A minibinder against a bacterial RNA polymerase alpha domain

The starting design was a 90-residue minibinder that laid its beta strands against the target, an RNA polymerase alpha subunit C-terminal domain-containing protein from Actinomadura litoris. Every structure and outcome here was computed, and none was checked by experiment.

Target sequence: MATTRTLQPGDPIALLNLSPRAYNALMREGIRTIGDLAACDAFDLLDIRNFGTKSLDDVHTALIQHGLALKNGAGPA

Starting binder: SLDPNMPYTDVAVFIVKDGKPRTFAYRVIGEPSDETLKDLIRDAFRKAGLPPPSEADLREVIARLKANGGKSGTVPVSDNITLTLEMKAR

Structure prediction before any mutation:
């Protein structure tokens, strides 16, 4: 029986394996967990110093791989 | 007149091709018209090296955006390409 792990809101963002630039920028802003990240929309992230569209693409790629999205993320229910 | 905090709208165009997202971000003074939003989407697709979405797809993504409180709308453009439009007032 395969055990499938879904990221939980309390899990650290380190589990997303983001680029060092994206990871360090999020941590500096106090965005440390999946729940912290999911409470942000894309524009909240783009306001972060040293966090631009490439960093956002890294976040989106990682979230898509885990079946997650940012606040107001793509795809209506 | 001078206004150091001129109102603006942040707009983001997300193009997901073959599961790979790519973001194009814009700032628009005031509230963007539908034609401005279409122009931004066309600009994003041009920058991504893709043919522009059809007029029907452009109208539909904007309609879906408006139906979702002006925050986010998504449409498929082709079998492997998805377009998402998001915006946020200042």
């Amino acid at each position: 029986m395969a055990t499938t792990r879904t990221l939980q809101p309390g899990d650290p963002i380190a589990l997303l394996n983001l680029s060092p630039r994206a990871y360090n920028a999020l941590m500096r802003e106090g965005i440390r967990t999946i729940g912290d990240l999911a409470a942000c929309d894309a524009f909240d992230l783009l306001d972060i110093r040293n966090f631009g569209t490439k960093s956002l693409d890294d976040v989106h790629t990682a979230l898509i791989q885990h079946g997650l999205a940012l606040k107001n993320g793509a795809g209506p229910a | 007149s001078l206004d150091p905090n001129m109102p603006y709208t942040d707009v983001a165009v997300f193009i997901v091709k073959d599961g790979k997202p790519r973001t194009f971000a814009y700032r628009v003074i005031g509230e963007p018209s539908d034609e401005t939003l279409k122009d931004l989407i066309r600009d994003a697709f041009r920058k991504a090296g893709l043919p522009p979405p059809s007029e029907a797809d452009l109208r539909e993504v904007i309609a879906r955006l408006k139906a979702n409180g002006g925050k986010s709308g998504t449409v498929p453009v082709s079998d492997n390409i998805t377009l998402t439009l998001e915006m946020k007032a200042r």

The binder's Asp10, Ala12, Glu86 and Lys88 surrounded the target's Phe43, and Lys88 formed salt bridges with the target's Asp41 and Asp44. The binder's Phe14, Pro21 and Thr23 met the target helix bearing Asp57 and His60. Each mutant altered the binder and was compared with the parent sequence, the best design up to that point.

The first mutant combined Arg22 to Tyr with Glu86 to Pro. Arg22, on the second strand, had grazed the target's Asp57, while Glu86, on the fourth, had rested against its Phe43. The pair was a predicted loss for binding. Both contacts survived, but the binder's Thr23 left the target's Leu56. Proline may have strained the strand, though neither substitution was isolated.

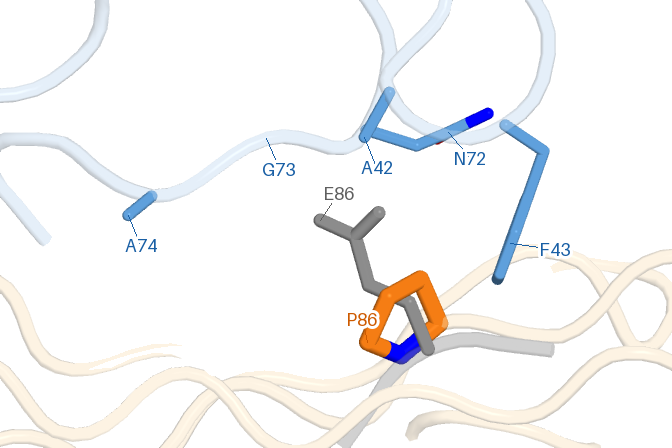
Glu86 to Pro near the target's Phe43 and Asn72, with the old side chain gray, the new one orange and target residues blue. Throughout, dashed lines are the polar contacts of just the one model drawn; the text counts only contacts that most of the models share.

Next came Glu86 to Tyr, at the same spot beside the target's Phe43. With it, the binder was expected to bind far less avidly. Tyrosine touched the target's Phe43 and Gly73, and the binder's Ser72 gained a hydrogen bond to the target's Asn72 backbone. Despite these additions, the ring may have been too bulky.

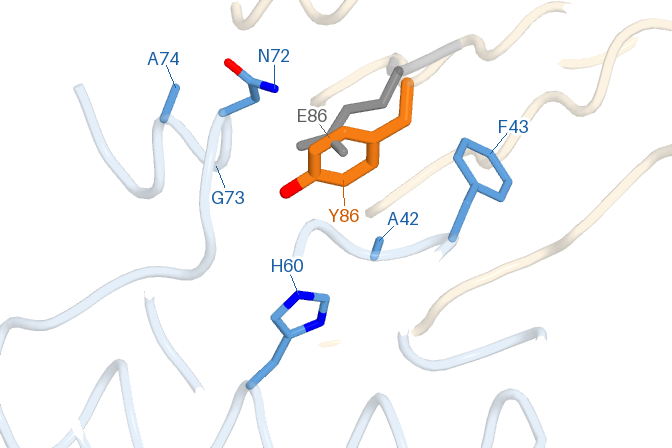
Glu86 to Tyr with the target's Phe43 and Gly73.

Asp10 to Val was paired with Lys88 to Arg. Both old residues had flanked the target's Phe43, with first-strand Asp10 near its like-charged Asp47 and fourth-strand Lys88 bridging to its Asp41 and Asp44. Predicted binding was judged far worse. No reliable placement emerged, so keeping the positive charge was not enough in this pair.

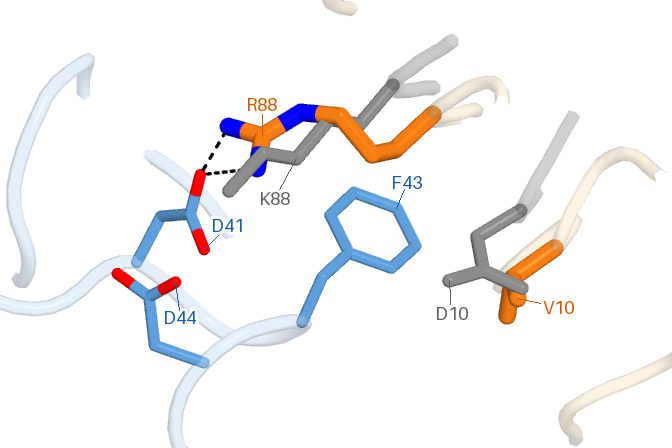
Lys88 to Arg and Asp10 to Val with the target's Asp41, Phe43 and Asp44.

Asp10 to Pro also removed the acid beside the target's Phe43 and Asp47. Modelled affinity fell sharply, and the binder's position became uncertain. Proline lacks a backbone amide hydrogen and may have disrupted the strand.

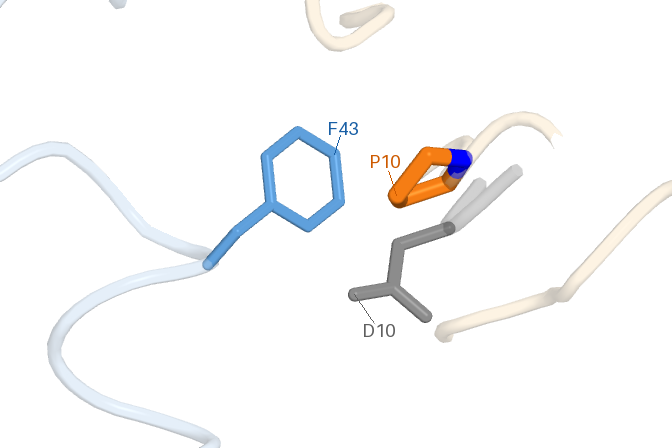
Asp10 to Pro beside the target's Phe43.

Asp10 to Val returned with Phe45 to Ala, in a binder helix. Asp10 had touched the target's Phe43, whereas Phe45 had made no lasting contact. The result was a much looser predicted binder. Neither new residue engaged the target, and the binder shifted, losing its Ala12 and Phe14 contacts and the bridge to the target's Asp44. Losing Phe45 might have unsettled the fold, but either substitution could have been responsible.

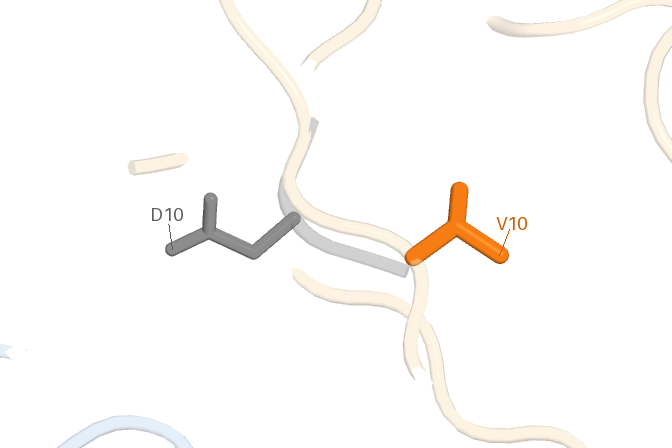
Asp10 to Val, with the old binder laid onto the new pose.

Thr84 to Tyr and Met87 to Val both altered the fourth strand. Thr84 had stood clear of the target, and Met87 had brushed its Phe43. There was reason to expect weaker binding. Tyrosine reached the target's Ala74 and valine still brushed Phe43, so the contacts did not explain the decline.

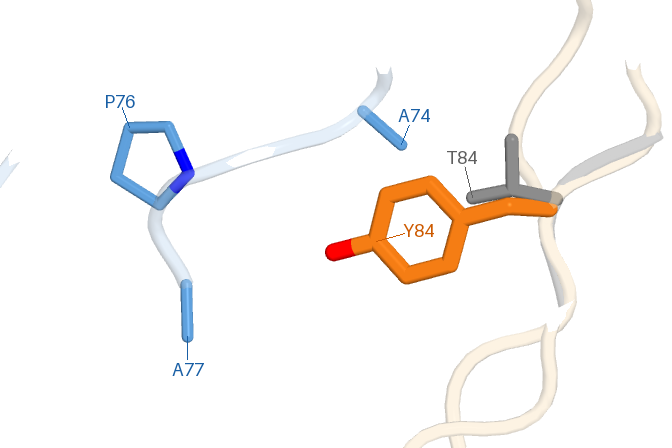
Thr84 to Tyr near the target's Ala74, Pro76 and Ala77.

Thr84 to Asp accompanied Lys88 to Ser, replacing one residue without a lasting contact and one bridged to the target's Asp41 and Asp44. This was a large predicted loss, with no dependable binding arrangement. Removing a positive charge and adding a negative one probably suited this acidic surface poorly.

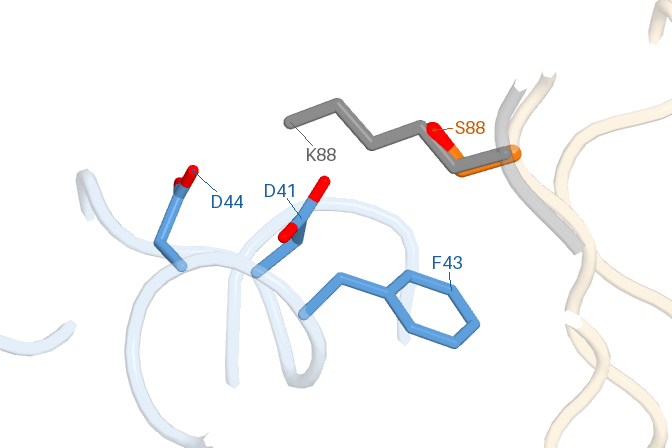
Lys88 to Ser with the target's Asp41, Phe43 and Asp44.

Glu86 to Gln swapped an acid for an amide against the target's Phe43. The mutant was expected to bind more avidly, and it became the parent sequence. Glutamine kept that contact and hydrogen-bonded to the target's Asn72 backbone, as did the binder's Ser72. Because the Ser72 bond had also appeared with tyrosine, the likelier explanation was glutamine itself, a slender, neutral hydrogen-bond donor.

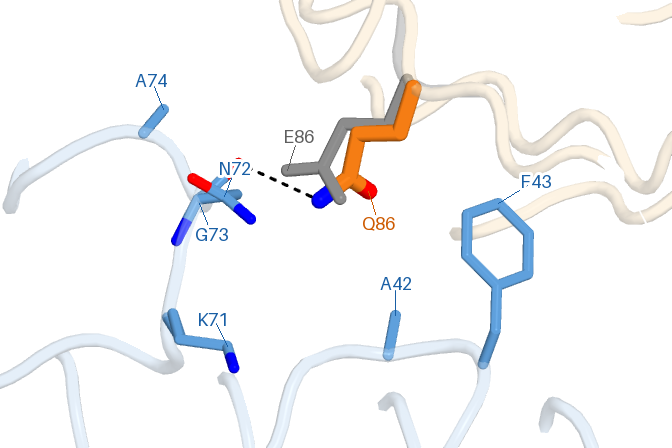
Glu86 to Gln with the target's Phe43 and Asn72.

Arg22 to Tyr was then combined with Ala25 to Gln on the second strand. Arg22 had skimmed the target's Asp57, and Ala25 its Leu46 and Thr53. Computed binding was judged far worse. Glutamine pressed against the target's Leu46, while the binder's Phe14 lost the target's Ala74. Crowding or the missing arginine charge could have contributed.

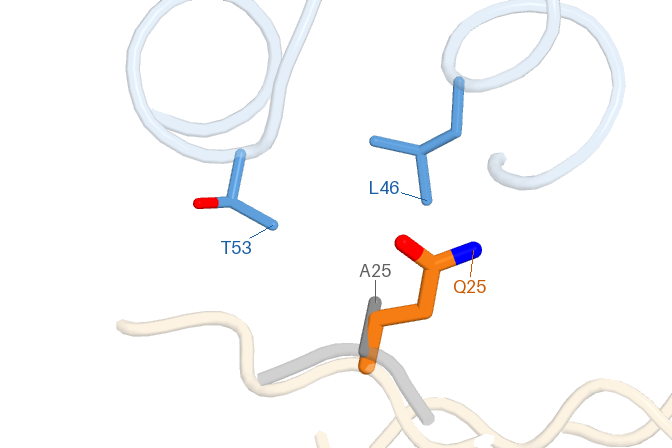
Ala25 to Gln near the target's Leu46 and Thr53.

Lys88 to Ile replaced the partner of the target's Asp41, Phe43 and Asp44. Predicted affinity dropped steeply, and the complex could not be modelled with confidence. Isoleucine cannot form salt bridges, and this single substitution suggested that lysine's reach and charge anchored the site.

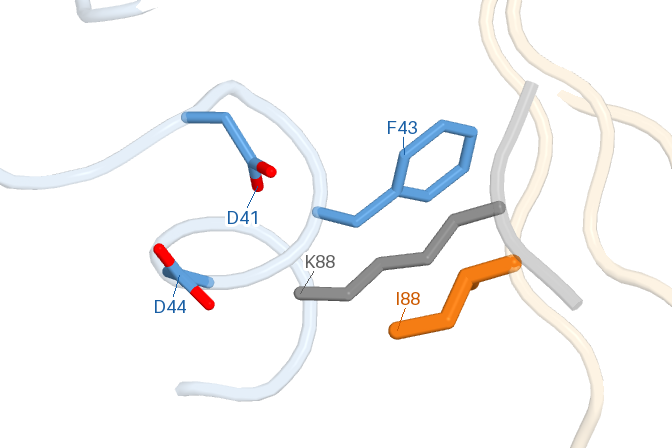
Lys88 to Ile with the target's Asp41, Phe43 and Asp44.

Asp10 to Lys came with Arg90 to Leu. Asp10 had touched the target's Phe43 and lain near its Asp47, to which Arg90, on the fourth strand, had formed a salt bridge. The product was a looser predicted binder. Lysine kept the Phe43 contact and took over the bridge, while leucine made no lasting contact. Moving the charge apparently did not reproduce the original arrangement.

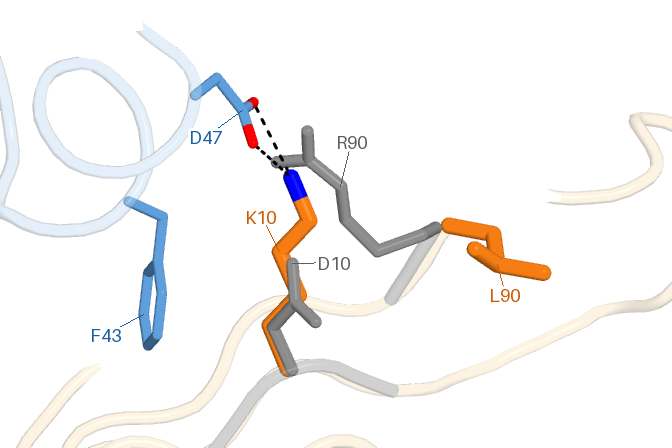
Asp10 to Lys and Arg90 to Leu with the target's Phe43 and Asp47.

Phe14 to Tyr was joined by Arg22 to Phe. First-strand Phe14 had lain against the target's His60 and Ala74, and Arg22 had grazed its Asp57. There was reason to expect much weaker binding. Those contacts all persisted, leaving the cause unclear, although the added hydroxyl or the lost charge might have mattered.

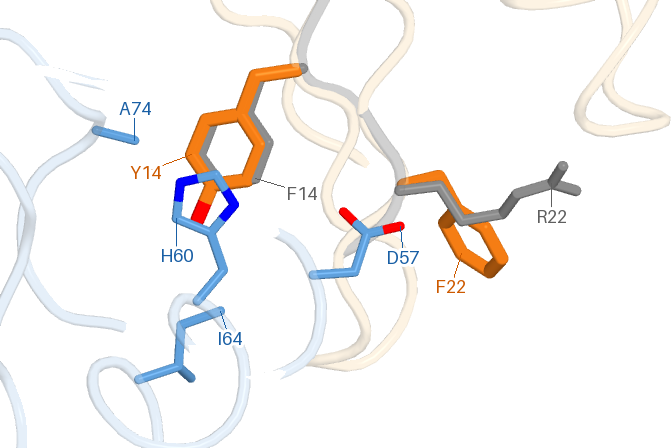
Phe14 to Tyr and Arg22 to Phe with the target's Asp57, His60 and Ala74.

Ala12 to Phe enlarged a first-strand residue that had sat against the target's Phe43. It was a large predicted loss, and no trustworthy pose was found. There was probably no room for a ring.

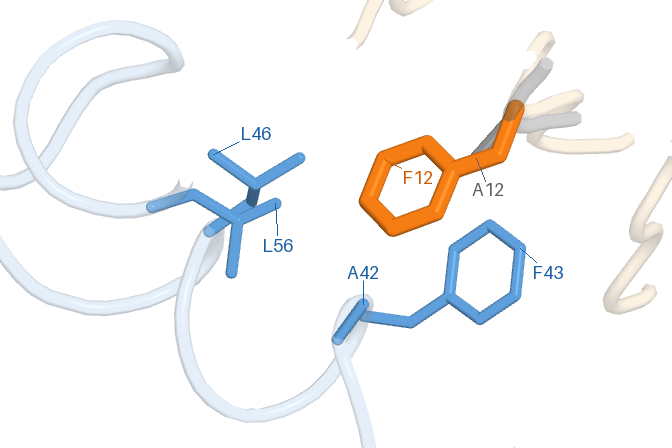
Ala12 to Phe near the target's Phe43, Leu46 and Leu56.

Thr84 to Val changed a residue that, in this parent sequence, touched the target's Ala74. The mutant was expected to bind far less avidly. Valine, similar in shape, kept the contact, which pointed to the missing hydroxyl as a possible cause.

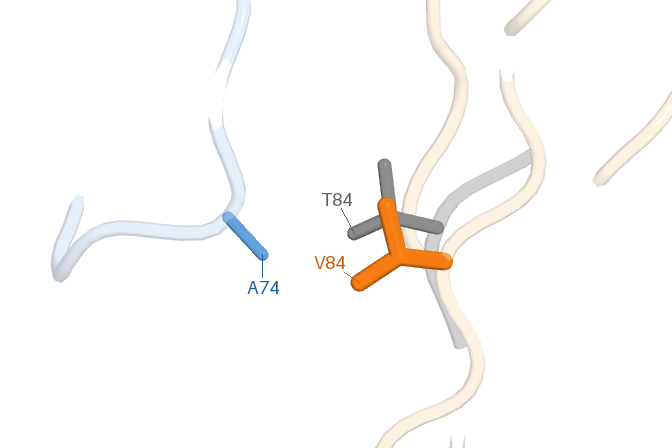
Thr84 to Val beside the target's Ala74.

Thr84 to Ser trimmed the same neighbor of the target's Ala74. Predicted binding was judged about equivalent, and the parent sequence was retained. Serine lost the contact but kept the hydroxyl. Taken with valine, this suggested that a small polar side chain mattered more than touching Ala74.

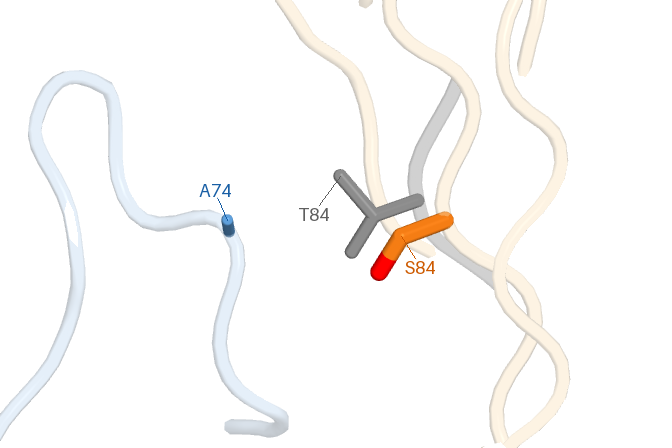
Thr84 to Ser beside the target's Ala74.

Pro21 to Leu replaced a second-strand residue nestled against the target's His60, Thr61 and Ile64. Modelled affinity fell a long way, and the docking became unreliable. Proline's compact ring may have both fitted the helix surface and fixed the local backbone.

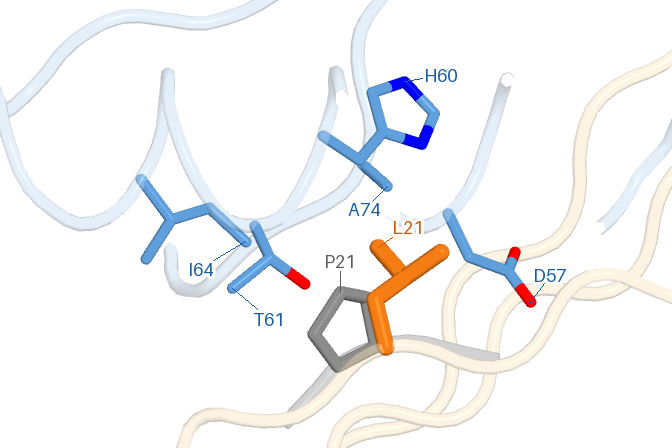
Pro21 to Leu with the target's His60, Thr61 and Ile64.

Asp10 to Gly was paired with Arg22 to Met, at positions that had touched the target's Phe43 and brushed its Asp57, respectively. This gave a much looser predicted binder. Glycine hardly reached Phe43, and methionine still only brushed Asp57. Thinner packing or a floppier strand may have contributed, though neither substitution was isolated.

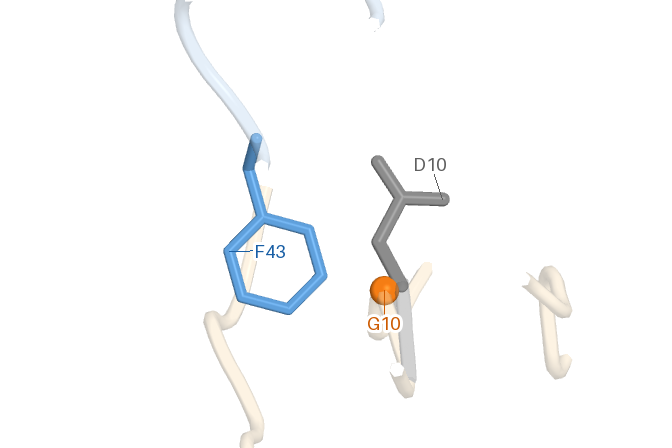
Asp10 to Gly beside the target's Phe43.

Pro4 to Ser came with Phe14 to Leu. Pro4, in a loop, had stayed away from the target, while Phe14 had met its His60 and Ala74. There was reason to expect stronger binding, and this mutant became the parent sequence. Serine made no lasting contact, and leucine kept only His60. The smaller side chain may have fitted better, but the credit could not be divided.

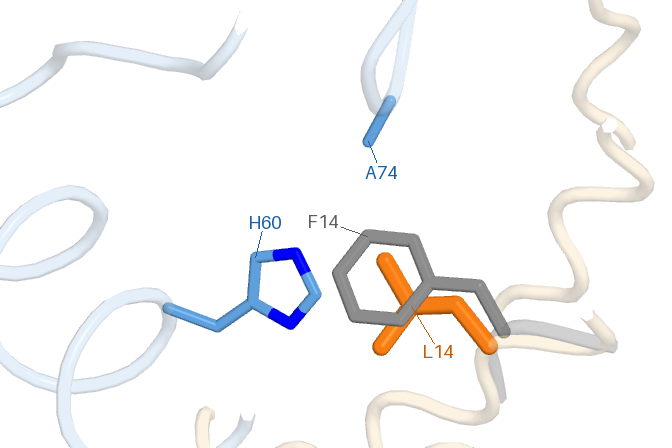
Phe14 to Leu near the target's His60 and Ala74.

The best design thus carried Pro4 to Ser, Phe14 to Leu and Glu86 to Gln. It was predicted to bind far better than the start, with a confidently modelled interface.

Final binder: SLDSNMPYTDVAVLIVKDGKPRTFAYRVIGEPSDETLKDLIRDAFRKAGLPPPSEADLREVIARLKANGGKSGTVPVSDNITLTLQMKAR

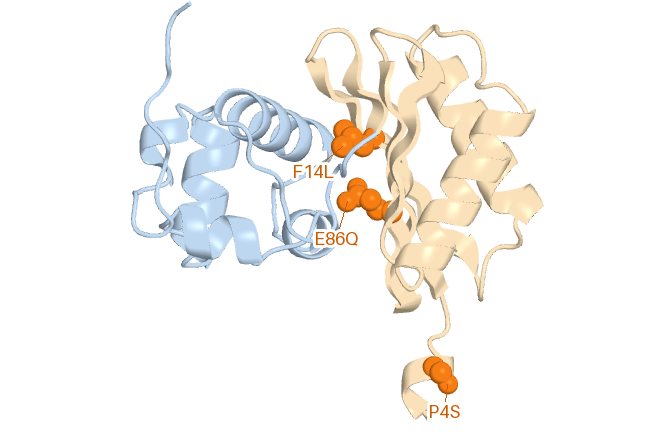
The final complex, with the target pale blue, the binder pale orange and side chains that differ from the start as orange spheres.

Around the target's Phe43, the predictions favored a small binder residue at 12, lysine at 88 to reach the target's Asp41 and Asp44, and glutamine at 86 to reach its Asn72 backbone. Along the target's His60 helix, they favored the binder's Pro21 and, less certainly, Leu14, while its Thr23, never varied, supplied hydrogen bonds to the target's Asp57 and His60. Binder position 84 preferred a small hydroxyl-bearing side chain.

The predictions also favored keeping the binder's Asp10, despite the nearby like charge, along with Arg22 and Arg90, although those arginines were only changed in pairs of substitutions. They argued against aromatic rings at 12 and 86, proline at 10, valine at 84, and giving up Lys88 or Pro21.